# Tuning a Minibinder Against Campylobacter Single-Stranded DNA-Binding Protein

The target was the single-stranded DNA-binding protein of Campylobacter, which coats exposed DNA during replication and repair. Its site comprised strands bearing basic and hydrophobic side chains, their adjoining loops, and an acidic C-terminal tail.

Target sequence: MFNQIQVIGHLTKDVELRYLPSGTVVAKSSIASNHKTRANDGSIHEETCFLDFSIFGRMAEIANQYLSKGSKVLVVGRLVQNNWTDSNGNNRTNYFIRVDSIKFLDPKQEPKEEVAQATQKKPEAPKVAQTATKNTTSVNQINDDEVEDLPF

Starting binder, a helical protein of 87 residues: SSPIFREFKRRFLELAKEYDMQTLYQEGVDLMLELLRKNGVKMSDDAWDDFVEDAFLELFYYSELGDKRQFIRDFIKLAERLVKLVQ

A model of the two together, with the target as the first chain:
Amino acid sequence: MFNQIQVIGHLTKDVELRYLPSGTVVAKSSIASNHKTRANDGSIHEETCFLDFSIFGRMAEIANQYLSKGSKVLVVGRLVQNNWTDSNGNNRTNYFIRVDSIKFLDPKQEPKEEVAQATQKKPEAPKVAQTATKNTTSVNQINDDEVEDLPF
Amino acid sequence: SSPIFREFKRRFLELAKEYDMQTLYQEGVDLMLELLRKNGVKMSDDAWDDFVEDAFLELFYYSELGDKRQFIRDFIKLAERLVKLVQ
């Protein structure tokens, strides 16, 4: 079965890093891609496509380090759909690109740490502050014996 | 630990006996919502949406590895984090 999408565009927002219990790092943002067509009367019609994307692992950290709102990229990956029920009981659907490769198309950039003082990151997401790295203090125990004892 | 979380874990482990990872994700999300609403817990859309999204990303990750047990463990961790956040 074949599922591949390739998009050149610009990030609509800064990269958000997400840290999962698995230890996986995910970088999330959205890409805007413009397309122009000429109508029969000669006028130019312009369409913009917006699509979320997620990058896993080491490349997520690199993307966070070098990319910001407005960065130009080529994204290649698979189209993924998530369906869920929101807090009000309504069904929701989201499509995003699971990135297989990304190419930074801007002229050479400095790592964000020097340039992105105005945007960053670290603090603005309290929920990100509870990433696994720092919350290790807590929680503690999922009782592994109960899961290990499941019949499969 | 919270009574809501204990009841979630108990019922979620029973569901895990019956369902594959994808169905278990859906049933687990529905179960958590049921328990939170039944107990009058109010929560922001952001907190709920983050929980669902993180659980989906774990489903996606562990489905490629075929590791249902670890998915179950990490779903339970996400559920515990949500309950602590909203109570």

All structures and binding outcomes here were computed rather than measured. Each mutant was made from, and compared with, the current lead, which was initially the starting binder.

## 1. F56H

F56H was predicted to leave binding essentially unchanged and was not kept. Binder Phe56, on helix 3, had rested against target Val80, Asn82 and Phe96. Histidine retained the latter two, suggesting that a smaller, more polar ring could serve on these strands.

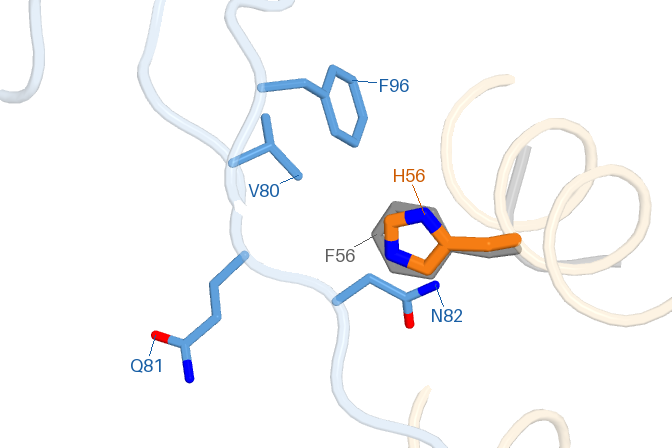
F56H is shown with the old side chain in gray, the new one in orange, and target Val80, Gln81, Asn82 and Phe96 in blue. Dashes in these pictures mark polar contacts in a single prediction; only those that persist from model to model count as bonds in the text.

## 2. Y25F+L57K+Y62F

Y25F+L57K+Y62F left a far weaker predicted binder and was discarded. In the current lead, Tyr25 hydrogen-bonded to target Asn82, Leu57 lay against target Val26 and Phe56, and Tyr62 touched target Ser22. The mutant could not be placed reliably. Burying lysine in a hydrophobic patch was a plausible cause, although the lost hydroxyls might also have mattered.

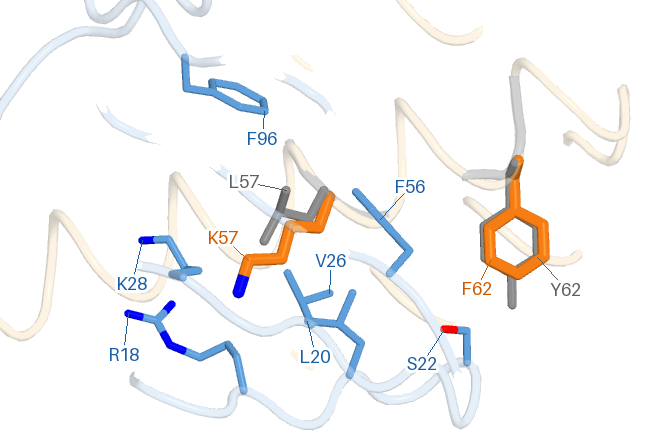
L57K and Y62F are laid onto the earlier design's pose, near target Ser22, Val26 and Phe56.

## 3. L13A+F56R+L78F

For L13A+F56R+L78F, predicted affinity fell, and the current lead stood. Binder Leu13 had contacted target Glu146, Leu78 target Pro21, and Phe56 the strand surface around target Phe96. No dependable binding geometry emerged. Arginine may have suited that partly hydrophobic surface poorly, but its effect was not isolated.

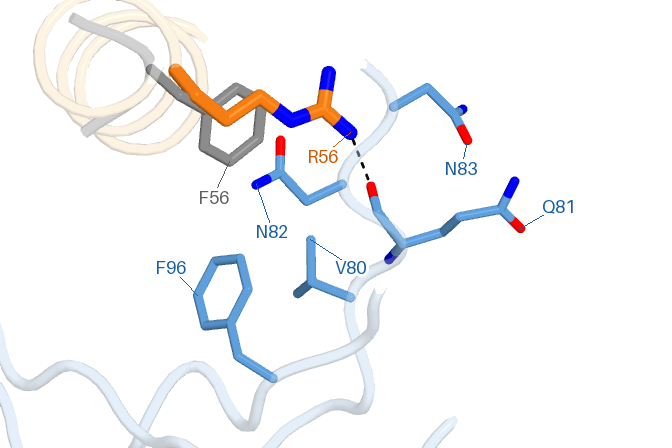
F56R is shown with target Val80, Asn82 and Phe96.

## 4. L33P+F56I+E58R

L33P+F56I+E58R was expected to weaken binding greatly and was rejected. Binder Leu33 had touched target Thr85, Phe56 the target strands, and Glu58 target Leu20, Pro21 and Ser22. With the mutant's placement uncertain, the causes could only be inferred: proline might have disrupted helix 2, and arginine might have crowded the target loop.

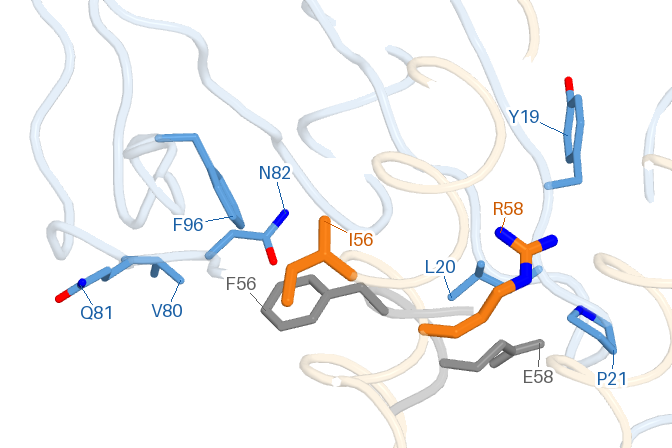
F56I and E58R are shown with target Leu20, Pro21, Val80 and Phe96.

## 5. F56I+E58R+K77E

F56I+E58R+K77E gave a much weaker computed binder and was dropped. Binder Lys77, on helix 4, had contacted target Pro21 and Ile142, and again no trustworthy complex was obtained. This loss required no proline, which cast suspicion on the shared F56I and E58R without separating them or clearing K77E.

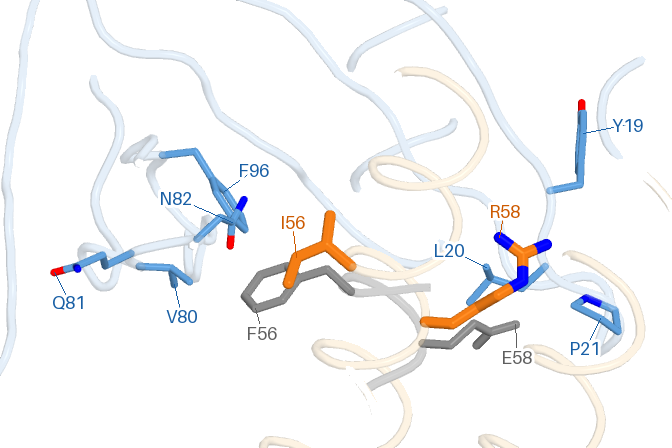
E58R and F56I are shown with target Leu20, Pro21, Asn82 and Phe96.

## 6. L13G

With L13G, modelled affinity stayed about the same, and the mutation was not retained. Leu13 on binder helix 1 had leaned on target Glu146, whereas glycine only grazed target Pro151. Binder Lys9 exchanged its salt bridge to Glu146 for a hydrogen bond to that residue's backbone. The tail apparently accommodated the missing side chain.

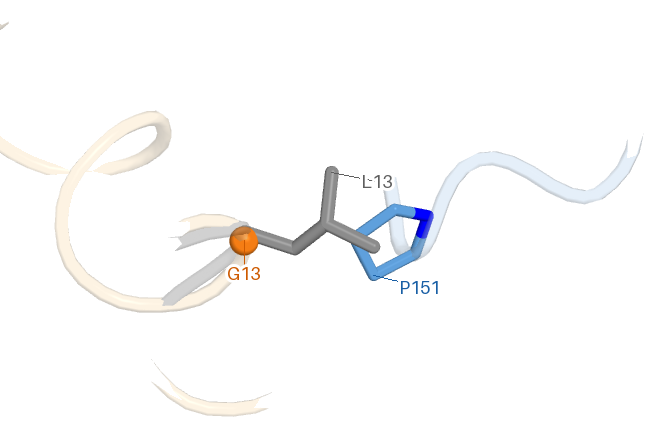
L13G is shown near target Pro151, with the old binder laid onto the new pose.

## 7. K9F

K9F was predicted to make little difference to binding, so the current lead remained. Binder Lys9 lost its salt bridge with target Glu146, and phenylalanine settled against target Asn143 and Glu146. Either the charge pair contributed little or the new packing compensated for it.

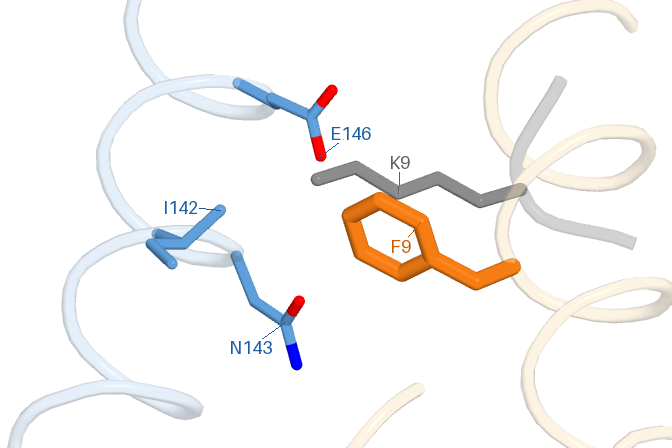
K9F is shown with target Ile142, Asn143 and Glu146.

## 8. D50N+E53R+L57V

D50N+E53R+L57V left the binder far weaker in prediction and was discarded. On binder helix 3, Asp50 had paired with target Arg18, Glu53 with target Arg18 and Lys28, and Leu57 had covered target Val26 and Phe56. The mutant had no well-defined position. Repulsion between the new arginine and the basic patch was a likely contributor, alongside the lost acids and the shorter hydrophobic side chain.

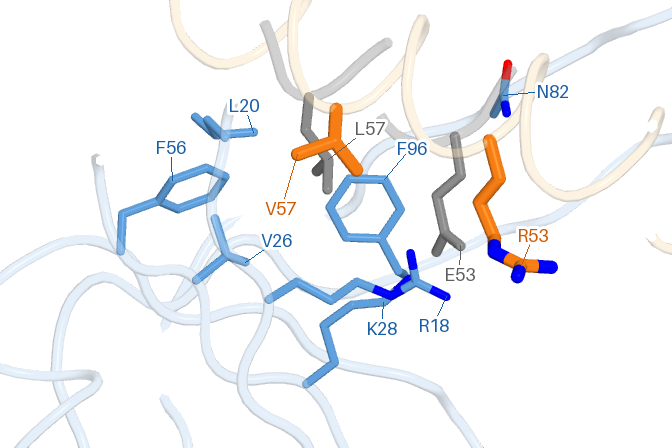
E53R and L57V are shown with target Arg18, Val26, Lys28 and Phe56.

## 9. E58A

With E58A, predicted affinity rose greatly, and this mutant became the current lead. Glu58 on binder helix 3 had pressed against target Leu20, Pro21 and Ser22, hydrogen-bonding to the serine's side chain and backbone. Alanine merely brushed Leu20, but its neighbours' contacts shifted. Binder Tyr61 and Tyr62 traded their packing against Ser22 for Leu20, and Tyr61 also reached target Thr24.

Glutamate's bulk, or the cost of stripping water from its charge, probably outweighed its hydrogen bonds. A residue with many contacts could therefore still be a liability.

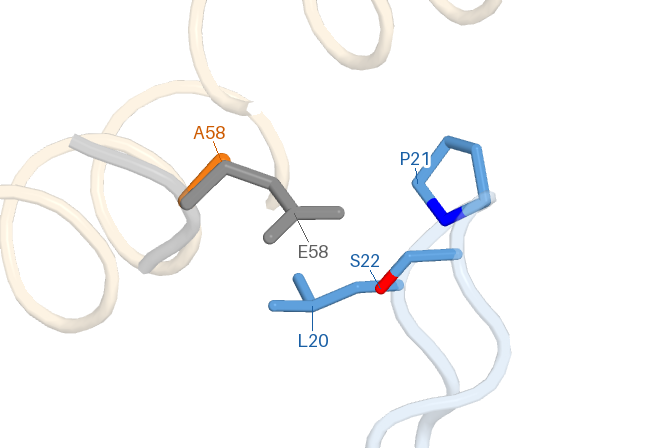
E58A is shown with target Leu20, Pro21 and Ser22.

## 10. I72V

I72V, added to E58A, was expected to leave binding much as it was and was not kept. Ile72 on binder helix 4 had contacted target Val147 and Phe152, while the shorter valine reached only Phe152. New contacts from binder Ala16 and Arg73 to the tail may have offset this and other losses along helix 1.

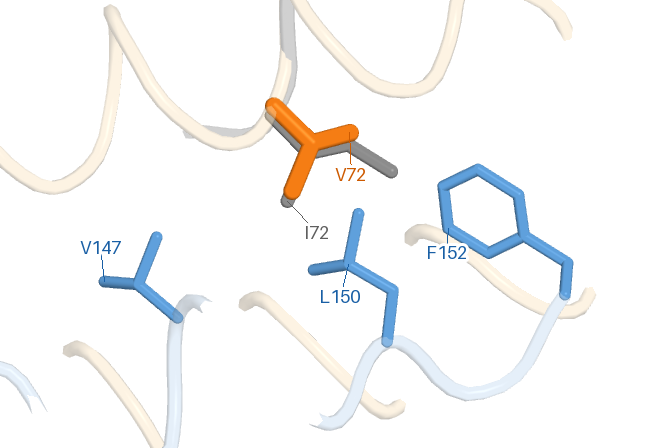
I72V is shown with target Val147, Leu150 and Phe152.

## 11. D30K+F60T+L78I

D30K+F60T+L78I produced a stronger predicted binder, and all three mutations joined E58A in the current lead. Binder Phe60 had contacted target Phe56, Arg78, Val80 and Arg98, whereas threonine sat against target Phe56, Phe96 and Arg98. Binder Lys30 lightly touched target Thr85, where aspartate had made no lasting contact, and Ile78 preserved the contact with target Pro21.

The smaller residue at position 60 may have seated helix 3 better, despite the loss of binder Glu64's salt bridge to Arg98. No single mutation could be credited, however.

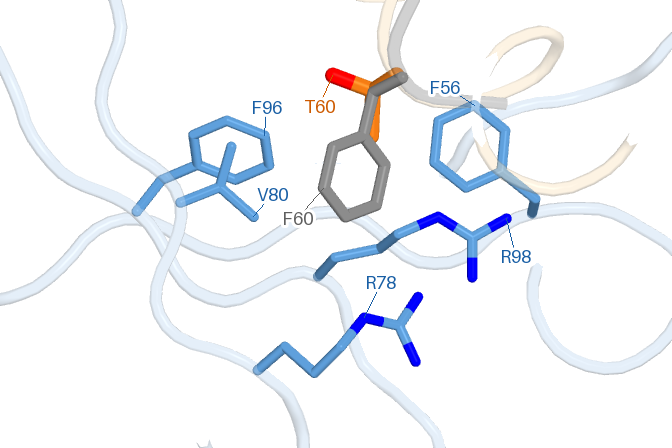
F60T is shown with target Phe56, Arg78, Val80, Phe96 and Arg98.

## 12. L13V+L33I+E53L

For L13V+L33I+E53L, computed affinity was about unchanged, and the current lead stood. Binder Val13 met target Leu150 instead of Glu146, and Ile33 stayed against target Ser87. Binder Leu53 lost glutamate's salt bridges but still lay along target Arg18 and Lys28. An acid at position 53 thus appeared dispensable, at least while binder Asp50 and Asp54 remained.

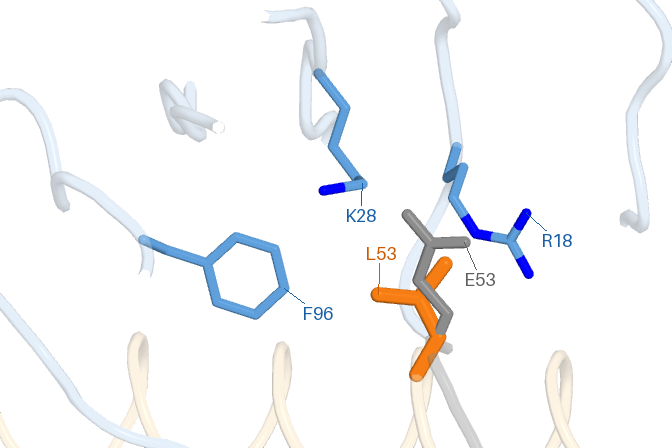
E53L is shown with target Arg18, Lys28 and Phe96.

## 13. K9Q

K9Q was predicted neither to strengthen nor to weaken binding appreciably and was set aside. Binder Lys9 had formed a hydrogen bond with target Asn143 and a salt bridge with Glu146. Glutamine hydrogen-bonded to both, again suggesting that this position needed no positive charge.

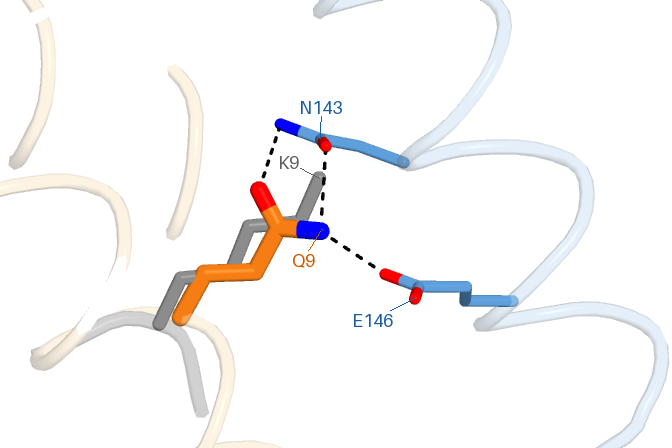
K9Q is shown with target Asn143 and Glu146.

## 14. D54N

D54N left a roughly equal predicted binder and was not carried forward. The salt bridge from Asp54 on binder helix 3 to target Arg18 became a hydrogen bond. The similarly shaped amide probably sufficed because binder Asp50 and Glu53 still supplied negative charge nearby.

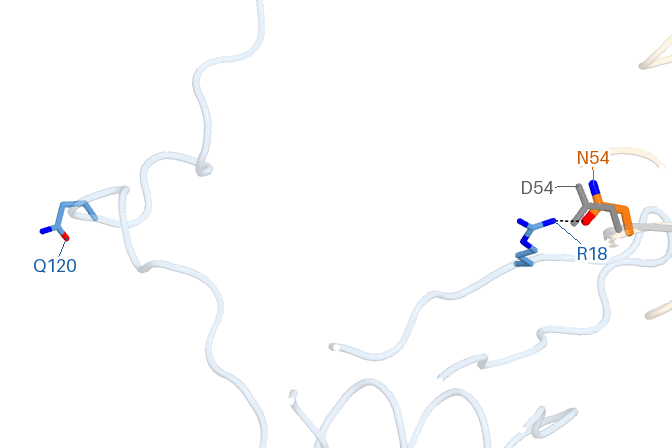
D54N is shown with target Arg18 and Gln120.

## 15. F56D

With F56D, modelled affinity declined, and the mutation was rejected. Binder Phe56 had spanned target Val80, Gln81, Asn82 and Phe96, but aspartate touched only Asn82. Some binder contacts with the tail also disappeared. Since histidine had been tolerated earlier, placing a charge beside hydrophobic residues seemed a likelier cause than polarity alone.

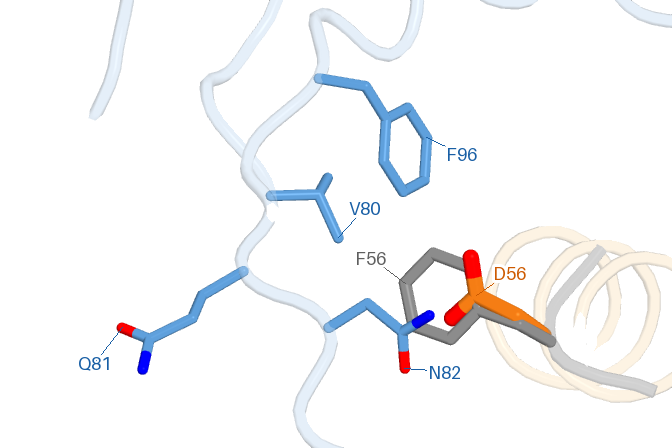
F56D is shown with target Val80, Gln81, Asn82 and Phe96.

## 16. K9A+M43V+F56Q

K9A+M43V+F56Q was expected to leave binding about level and was not adopted. Binder Ala9 scarcely reached target Asn143, and Val43, in a binder loop, lost methionine's faint contact with target Ser87. Binder Gln56 lay against target Asn82 and Phe96, as histidine had, consistent with tolerance for neutral polar groups there.

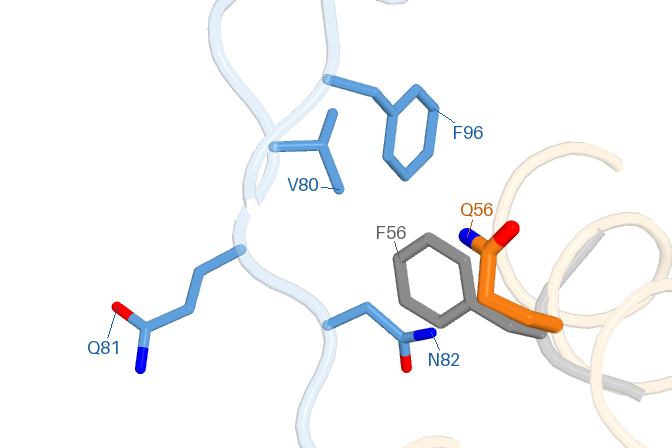
F56Q is shown with target Val80, Gln81, Asn82 and Phe96.

## 17. Q26N+F56S+I72K

Q26N+F56S+I72K gave a binder of similar computed strength, so the current lead remained. Binder position 26 stayed at the fringe of target Asn83, while Lys72 gave up isoleucine's contacts with target Val147 and Phe152. Binder Ser56 replaced aromatic packing with a hydrogen bond to target Asn82, and binder Glu64 regained its salt bridge to target Arg98. Tolerance of serine suggested that charge, more than small size, had penalized aspartate.

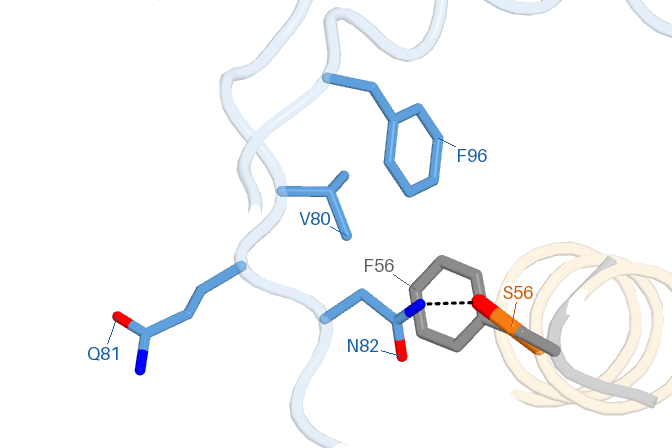
F56S is shown with target Val80, Gln81, Asn82 and Phe96.

## 18. K68H

For K68H, predicted affinity held about steady, and the mutation was not kept. Lysine and histidine on binder helix 4 both rested against target Phe152, and binder Ile72 gained a contact with target Leu150. Either side chain apparently offered the terminal ring an adequate surface.

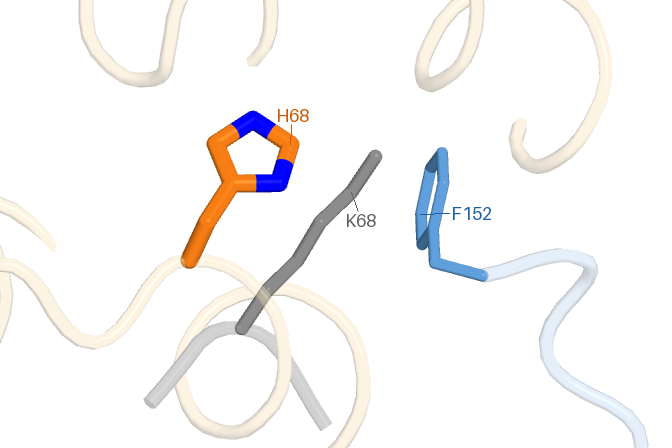
K68H is shown with target Phe152.

## The final design

The best design overall was mutant 11, which carried D30K+E58A+F60T+L78I. It was predicted to bind far better than the starting binder, and its interface was modelled with confidence.

Final sequence: SSPIFREFKRRFLELAKEYDMQTLYQEGVKLMLELLRKNGVKMSDDAWDDFVEDAFLALTYYSELGDKRQFIRDFIKIAERLVKLVQ

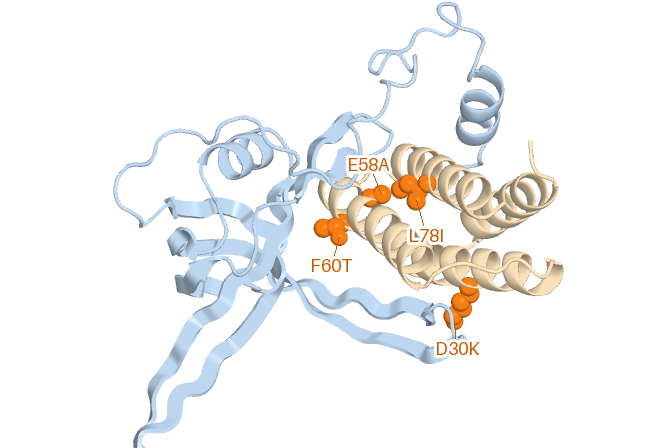
The whole final complex is shown with the target in pale blue, the binder in pale orange, and side chains that differ from the start as orange spheres.

## What the predictions favored

Binder helix 3 carried the center of the interface. The clearest preference was for small, uncharged alanine at position 58, with Tyr61 and Tyr62 covering target Leu20. The best design also placed hydrophobic Leu57 on target Val26, and acids at binder positions 50, 53 and 54 opposite target Arg18 and Lys28, although either of the last two could be neutral. Threonine at position 60 was favored in combination with Lys30 and Ile78. Binder position 56 accepted phenylalanine, histidine, glutamine or serine.

Around this center, binder Tyr25, Arg37, Asp45 and Trp48 hydrogen-bonded to the target stretch from Asn82 to Asn88, while binder Arg69 and Arg73 held the acidic tail. None of these was tested alone. Binder positions 9, 13, 68 and 72, also facing the tail, tolerated substitution without predicted gain.

The predictions disfavored aspartate at binder position 56 and glutamate at 58. With less certainty, because these appeared only in combinations, they also argued against positive charges at positions 53, 56, 57 and 58, and against proline within helix 2.